# Fitting a nanobody to a phage connector protein

A helical surface rich in alanine poses a chemical problem: its small side chains give a binder little to grip, and the acidic residues among them are costly to strip of water. Such a site lies on the target here, a phage gp6-like head-tail connector protein from Hyphomicrobiales. All structures and binding effects are computed, not measured, and may be mistaken.

Target sequence: MTVSLASMKDHLGITEDHDDALISEKIAVATAFIEAQIGKPFAEFDPVPAPLLEAVRQVAAHLYENREATIIDASVREMPFGVEQLIGPYVEWVV

Starting nanobody (VHH): QVQLVESGGGLVQAGGSLRLSCAVSGRTFGIISMGWFRQAPGKEREFVAGIYRATEYEYVADSAKGRFTISRDNAKNSVYLQMDSLKPEDTALYYCAALQLNYGVSIENKEDYNYWGQGTQVTVSS

Structure prediction before any mutation:
């Protein structure tokens, strides 16, 4: 389970439907980005920890507000403030 | 490697329905969505429908809106295309494709997709 479209729209303060496709895409990309950072899929959690869901919301909001960059470019330059703290406890280091 | 195998194609009369399936094997971490494309003789491969793994939103090409539905079954590692109200214009080879997280991806852009099935033929008679 990840962030729903409805909850993300509430987070963004959006009530209209015309950006639903765009917002859904940003949620999906943000989810995959966080999974990549922690090294495992959300499906392996039961339930998905709240800090990871908040990290997804923060990244998706960033991507929605800053449409000029891709997730990969954004992650190389900077993460939104607080994302590292949210995901840190869940990162699996591969040696 | 990711391998995609389509099934469910066939011959159907106009107004009929078909359900295409795509079985995914060897699936790797990083695949974010799967989509369906089609190619009629003499035409370019075009987007039909796609769905991201993490969300429920269905992306459907304008030519298929209201007639085609895309869905997924995570337990079976499968994606499905329900095609209703079929028209002769829908006749094509239908490809399943998988999109990996990468720089600048778009679910509708065939150039962004990394993995393709061999295709399943759909023929709609008038």
């Amino acid at each position: 389970m990840t962030v729903s479209l409805a909850s993300m729209k509430d987070h963004l303060g959006i009530t209209e439907d015309h950006d639903d496709a765009l917002i859904s895409e940003k949620i999906a990309v943000a989810t995959a980005f966080i999974e990549a950072q922690i090294g495992k899929p959300f499906a392996e959690f039961d339930p998905v920890p709240a800090p990871l869901l908040e990290a997804v919301r923060q990244v998706a909001a960033h991507l929605y507000e800053n449409r000029e960059a891709t997730i990969i470019d954004a992650s190389v330059r900077e993460m939104p403030f607080g994302v590292e703290q949210l995901i840190g406890p869940y990162v699996e280091w591969v040696v | 490697q990711v391998q995609l195998v389509e099934s469910g194609g066939g011959l159907v009369q106009a107004g009929g329905s078909l359900r295409l399936s795509c079985a995914v094997s060897g699936r790797t971490f990083g695949i974010i969505s799967m989509g369906w494309f089609r190619q009629a003789p003499g035409k370019e491969r075009e987007f039909v429908a796609g769905i991201y793994r993490a969300t429920e939103y269905e992306y459907v090409a304008d030519s298929a809106k209201g007639r085609f539905t895309i869905s997924r079954d995570n337990a079976k590692n499968s994606v499905y295309l329900q095609m209703d109200s079929l028209k002769p214009e829908d006749t094509a080879l239908y490809y399943c494709a998988a999109l990996q997280l990468n720089y600048g991806v778009s679910i509708e852009n065939k150039e962004d997709y990394n993995y393709w099935g061999q295709g399943t033929q759909v023929t709609v008679s008038s």

Numbering is sequential along each chain, not by an antibody scheme. Each step makes replacements in the template, the best binder so far.

Initially, all three binding loops reach the target. Phe29 of CDR1 rests against target Glu35, Ala36 and Gly39 to Pro41, CDR2 follows the target helix from Asp20 to Thr31, and CDR3 meets target Ala32, Thr70 and Ile72.

## The CDR1 and CDR3 margins

Step 1 is Ile31Leu, at a CDR1 residue with no stable target contact. In silico, it should sharply lower affinity. No reliable complex emerges, and the contacts do not explain why.

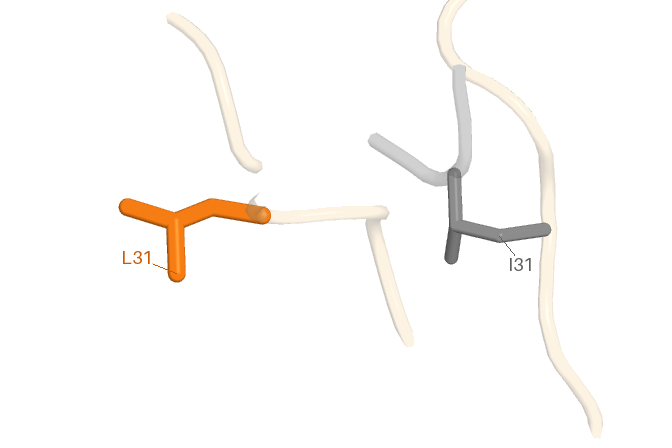
Ile31Leu, with the old side chain gray and the new one orange; target residues, blue elsewhere, are too distant to draw. Here and below, any dashes link polar atoms that lie close in one sampled model; a bond that most other predictions lack is treated as absent in the text.

Step 2 is Gly104Tyr in CDR3, where the glycine grazes target Thr70. The variant's predicted binding falls far below the template's. Its placement becomes uncertain, perhaps because the loop needs glycine's flexibility or lacks room for a ring.

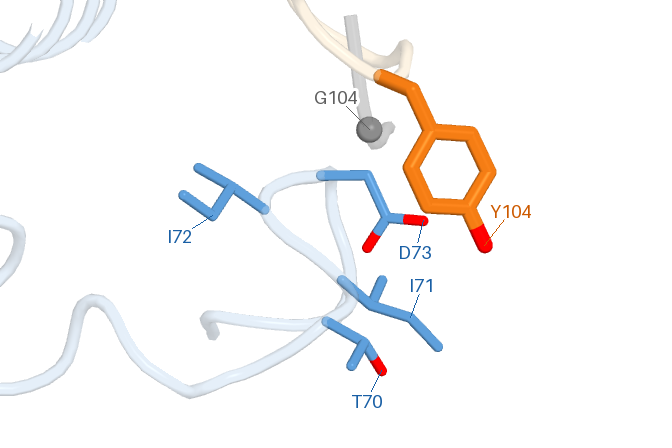
Gly104Tyr with target Thr70 to Asp73.

Step 3 combines Leu101Ser, Tyr103Lys and Val105Lys. The leucine contacts target Ala32, the tyrosine meets target Thr70 and Ile72, and the valine brushes target Glu25. In summary, the prediction is a large setback. No dependable pose remains, plausibly because CDR3 loses nonpolar surface, though no single replacement can be blamed.

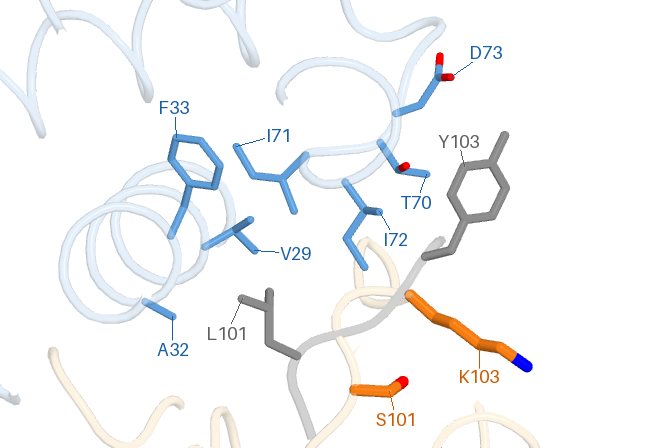
Tyr103Lys and Leu101Ser with target Ala32, Phe33, Thr70 and Ile72.

Step 4, Val105Phe, changes only the valine beside target Glu25. It likely disfavors complex formation. The binding mode is unresolved, suggesting that this template accommodates the larger ring poorly.

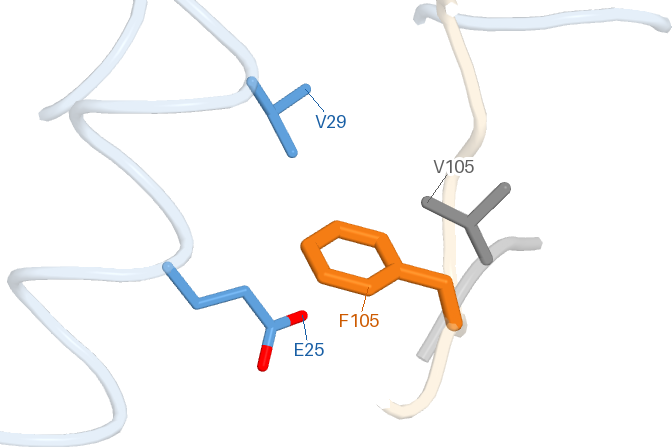
Val105Phe with target Glu25 and Val29.

## CDR2 along the helix

Step 5, Tyr57His, replaces a ring lying across target Asp20, Ala21 and Ser24. With it included, the binder is expected to underperform the template badly. No clear pose is found; the smaller, more polar imidazole may cover this patch inadequately.

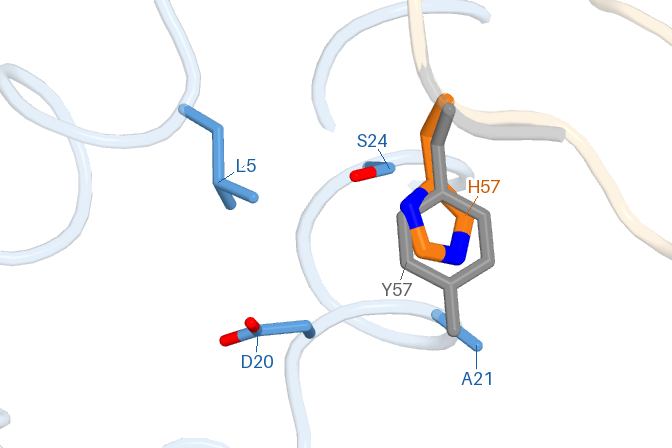
Tyr57His with target Leu5, Asp20, Ala21 and Ser24.

Step 6 joins Tyr57Arg, at that same patch, with Tyr59Trp and Ile107Met. Binder Tyr59 hydrogen-bonds to the target backbone at Ala21 and Glu25, while Ile107 of CDR3 skims that glutamate. In silico, the set should greatly lower affinity. The complex is poorly defined, possibly because both tyrosines are lost together.

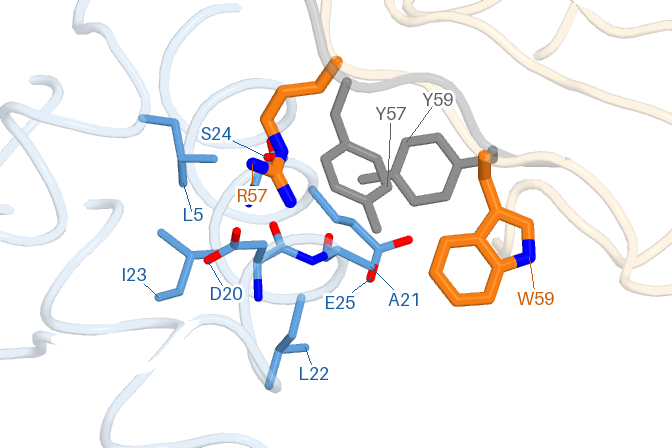
Tyr57Arg and Tyr59Trp with target Leu5 and Asp20 to Glu25.

Step 7 is Thr55Val, at a threonine touching target Ile27 and Ala28. The variant's modelled binding outperforms the template's, and it becomes the new template. Valine meets target Leu5, Ser24 and Ile27, and exchanging a hydroxyl for a methyl probably suits this largely nonpolar spot.

The wider interface also shifts. The backbone of binder Gly30 gains a hydrogen bond to target Glu35, and binder Ile32 reaches target Ala28 and Val29, while binder Tyr59 loses its hydrogen bonds and packing.

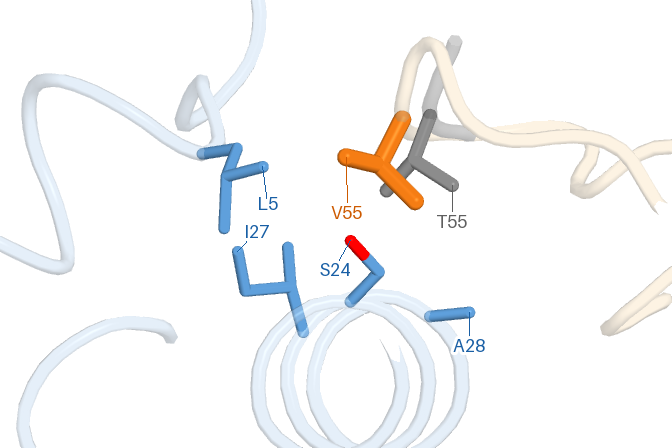
Thr55Val with target Leu5, Ser24, Ile27 and Ala28.

## Around target Glu25 and Val29

Step 8 repeats Val105Phe, with the valine now resting on target Val29. The computed verdict is a neutral change, and valine stays. The ring spans target Glu25 and Val29, and binder Leu101 and Tyr103 pick up target Ile72. The shifted interface apparently has room for phenylalanine, although added contacts bring no clear benefit.

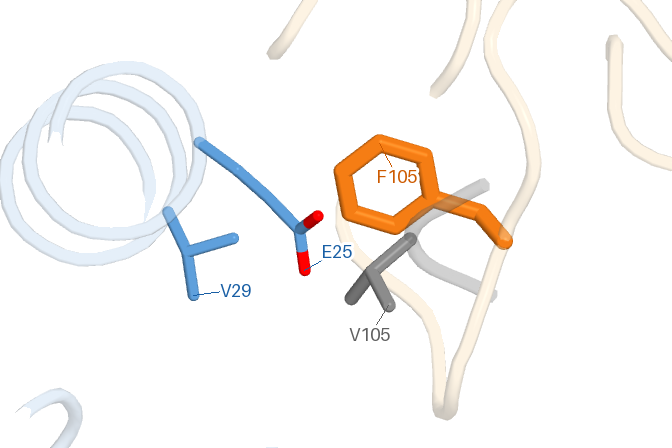
Val105Phe with target Glu25 and Val29.

Step 9, Tyr52Phe, removes the hydroxyl from a CDR2 ring set against target Ser24, Glu25 and Ala28. It likely disfavors complex formation strongly. The ring keeps these neighbors, but binder Phe29 loses target Ala36 and binder Gly30 loses its hydrogen bond. The hydroxyl may help position the binder, though the local contacts do not show how.

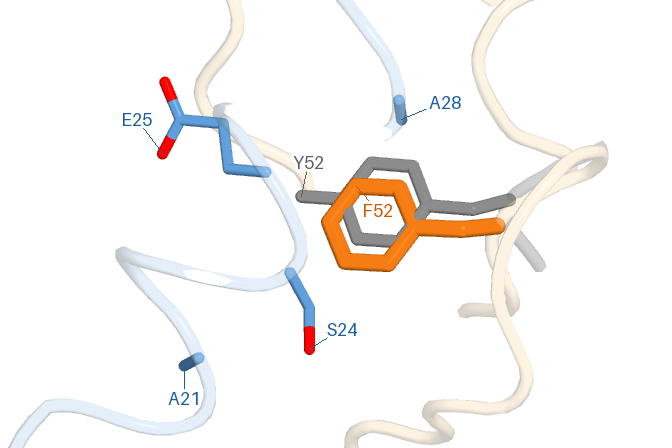
Tyr52Phe with target Ala21, Ser24, Glu25 and Ala28.

Step 10 combines Ile31Leu, Tyr103Phe and Val105Phe. The isoleucine lightly touches target Ala32 and Glu35, the tyrosine now has no steady partner, and the valine contacts target Val29. With these included, the binder is predicted to outbind the template, and all three are carried forward.

Binder Phe103 settles against target Val29, Leu63 and Val76, binder Phe105 covers target Glu25 and Val29, and binder Leu31 stays peripheral. Binder Ile32 loosens from target Ala28 and Val29, and binder Arg53 loses a salt bridge to target Glu35. Nonpolar burial by the rings is a plausible reason for the gain, but the contributions are not separated.

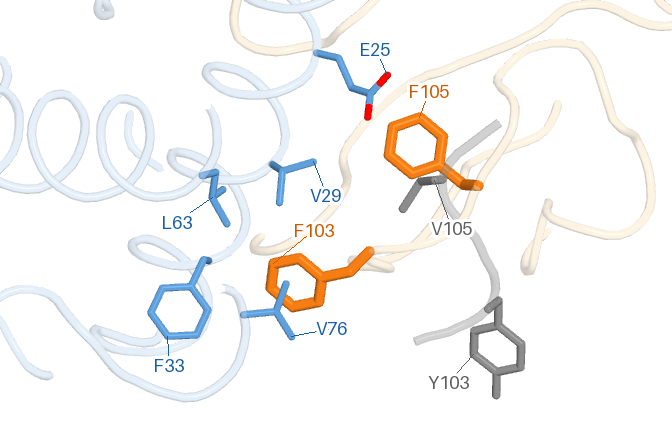
Tyr103Phe and Val105Phe with target Glu25, Val29, Phe33, Leu63 and Val76.

Step 11, Phe105Thr, replaces the ring over target Glu25 and Val29. In silico, it should lower affinity substantially. The binder has no trustworthy placement. Since valine serves here in earlier templates, threonine's polarity may matter as well as its size.

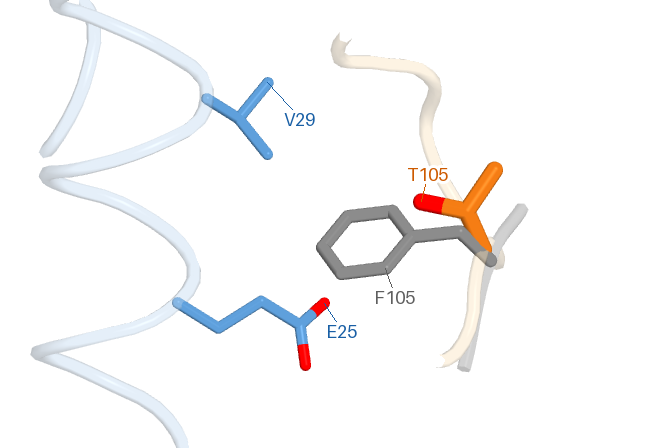
Phe105Thr with target Glu25 and Val29.

## Around target Ala32

Step 12 is Ile32Leu, at a CDR1 residue in faint contact with target Ala28, Val29 and Ala32. The variant's predicted binding trails the template's by a wide margin. No pose is well supported. Such light contacts hardly explain this, so isoleucine's branching may help shape the loop.

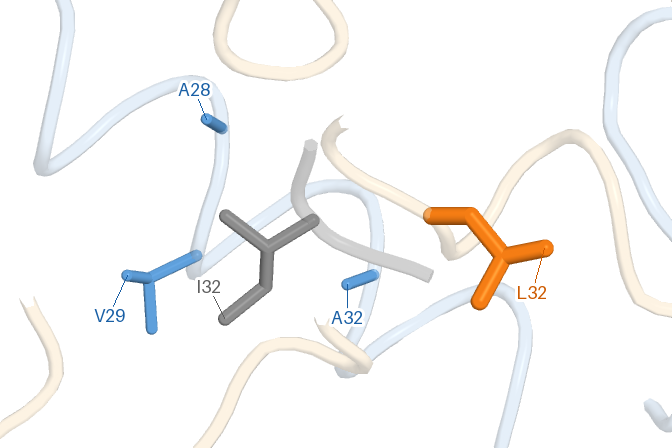
Ile32Leu with target Ala28, Val29 and Ala32.

Step 13, Leu101His, alters a CDR3 side chain seated on target Ala32 and Phe33. The prediction amounts to a setback. Histidine only grazes target Ala32 and Ala36, although binder Ile32 regains target Val29. A polar ring probably fits this hydrophobic patch less well than leucine.

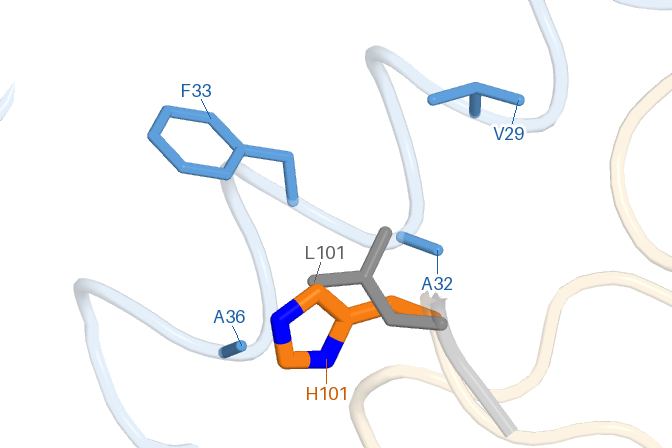
Leu101His with target Val29, Ala32, Phe33 and Ala36.

Step 14 combines Tyr52Asn, Tyr57Ser and Leu101Ile. The tyrosines line the target helix between Asp20 and Ala28, and the leucine meets target Ala32 and Phe33. The set likely disfavors complex formation severely. No convincing complex forms in the model, perhaps because short polar side chains cannot replace the broad rings.

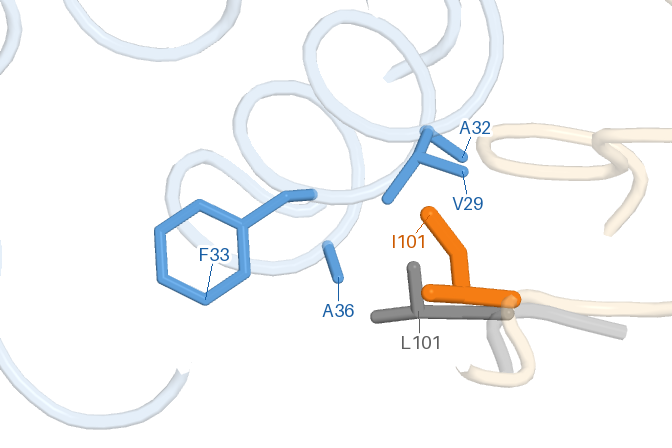
Leu101Ile with target Val29, Ala32, Phe33 and Ala36.

## The rim of the interface

Step 15 brings together Thr28His, Leu31Val and Val55Glu. The threonine skims target Glu35 and Pro41, the leucine skims target Ala32 and Glu35, and the valine sits against target Ser24 and Ile27. With these included, the binder is expected to fall far short of the template. Its pose is undetermined. A charge beside target Ile27 could be costly, but the CDR1 replacements may also contribute.

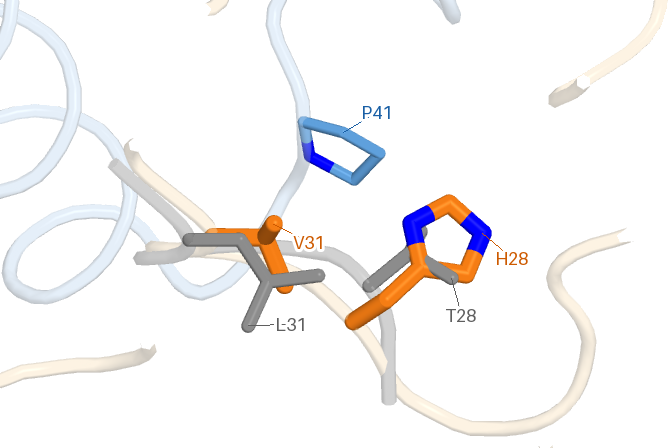
Thr28His and Leu31Val with target Pro41.

Step 16, Leu31Gln, changes only the leucine bordering target Ala32 and Glu35. In silico, it should markedly lower affinity. No reliable arrangement results, which these slight contacts do not explain. Since even leucine fares badly in step 1, this position may influence loop shape in a context-dependent way.

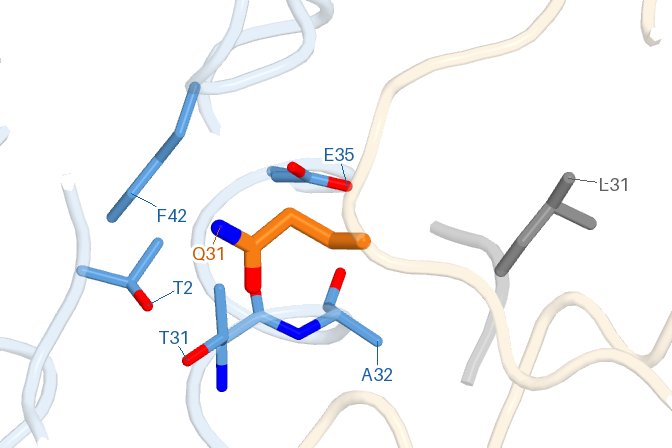
Leu31Gln with target Thr2, Thr31, Ala32, Glu35 and Phe42.

Step 17 combines Gly30Leu, Leu31Gly and Tyr59Ile. The glycine's backbone hydrogen-bonds to target Glu35, the leucine borders target Ala32 and Glu35, and the tyrosine brushes target Ala21. The variant's computed binding greatly underperforms the template's. Its position is unresolved; moving the glycine may distort CDR1, though that effect is not isolated.

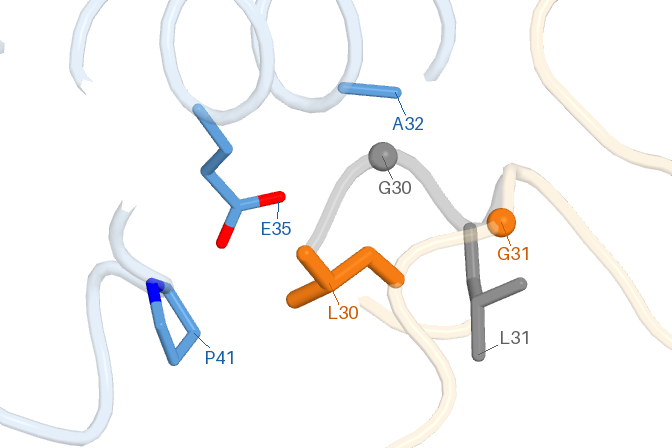
Gly30Leu and Leu31Gly with target Ala32, Glu35 and Pro41.

Step 18 is Gln100Asp, at a CDR3 residue with no persistent target contact. In summary, the prediction is an improvement, and the replacement is kept. Aspartate has no steady partner on the target either, while binder Ile32 regains target Val29 and binder Phe103 loses target Val76. The contacts leave the gain unexplained, although an indirect effect on the loop is possible.

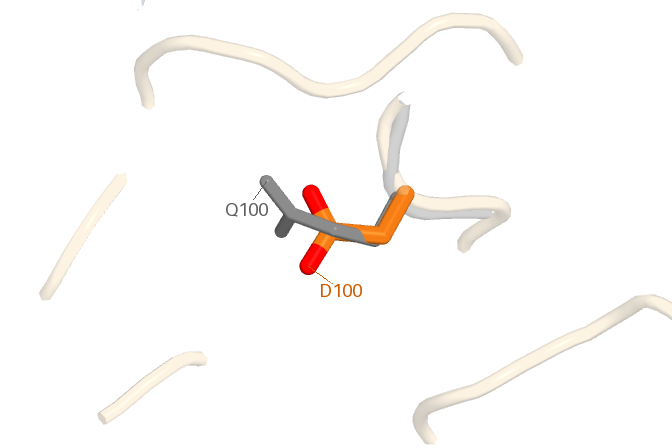
Gln100Asp, with no target residue near enough to draw.

## The whole interface

The best design carries Ile31Leu, Thr55Val, Gln100Asp, Tyr103Phe and Val105Phe. It is predicted to bind far better than the starting nanobody, with a confidently modelled interface.

Final sequence: QVQLVESGGGLVQAGGSLRLSCAVSGRTFGLISMGWFRQAPGKEREFVAGIYRAVEYEYVADSAKGRFTISRDNAKNSVYLQMDSLKPEDTALYYCAALDLNFGFSIENKEDYNYWGQGTQVTVSS

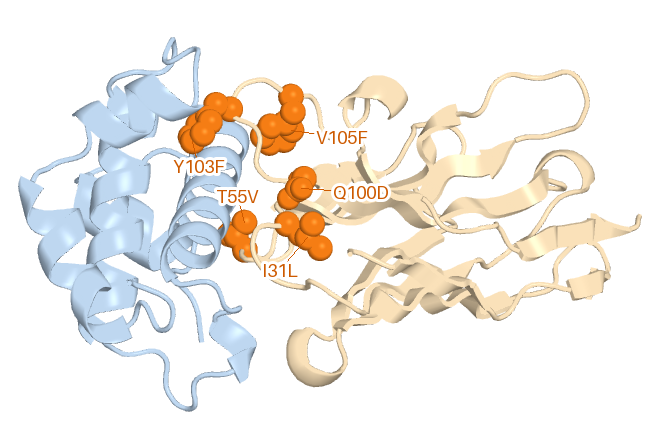
The final complex, with the target pale blue, the binder pale orange and side chains that differ from the start as orange spheres.

The predictions favor a binder that covers the target helix with aromatic and aliphatic side chains. In CDR2, this means Tyr52, hydroxyl included, over target Ser24, Glu25 and Ala28, Tyr57 over target Asp20 and Ala21, and a small nonpolar Val55 beside target Ile27. In CDR3, it means Leu101 on target Ala32 and Phe33, and phenylalanines at 103 and 105 around target Val29, with Asp100 apparently helping indirectly. CDR1 contributes the Phe29 ring, which is never varied, and the Gly30 backbone hydrogen bond to target Glu35.

The predictions disfavor polar or charged replacements at the binder's nonpolar contacts, loss of Tyr52 or Tyr57, and a bulky ring in place of Gly104. They also counsel caution at binder positions 31 and 32, where even exchanging isoleucine for leucine can be costly despite little contact with the target.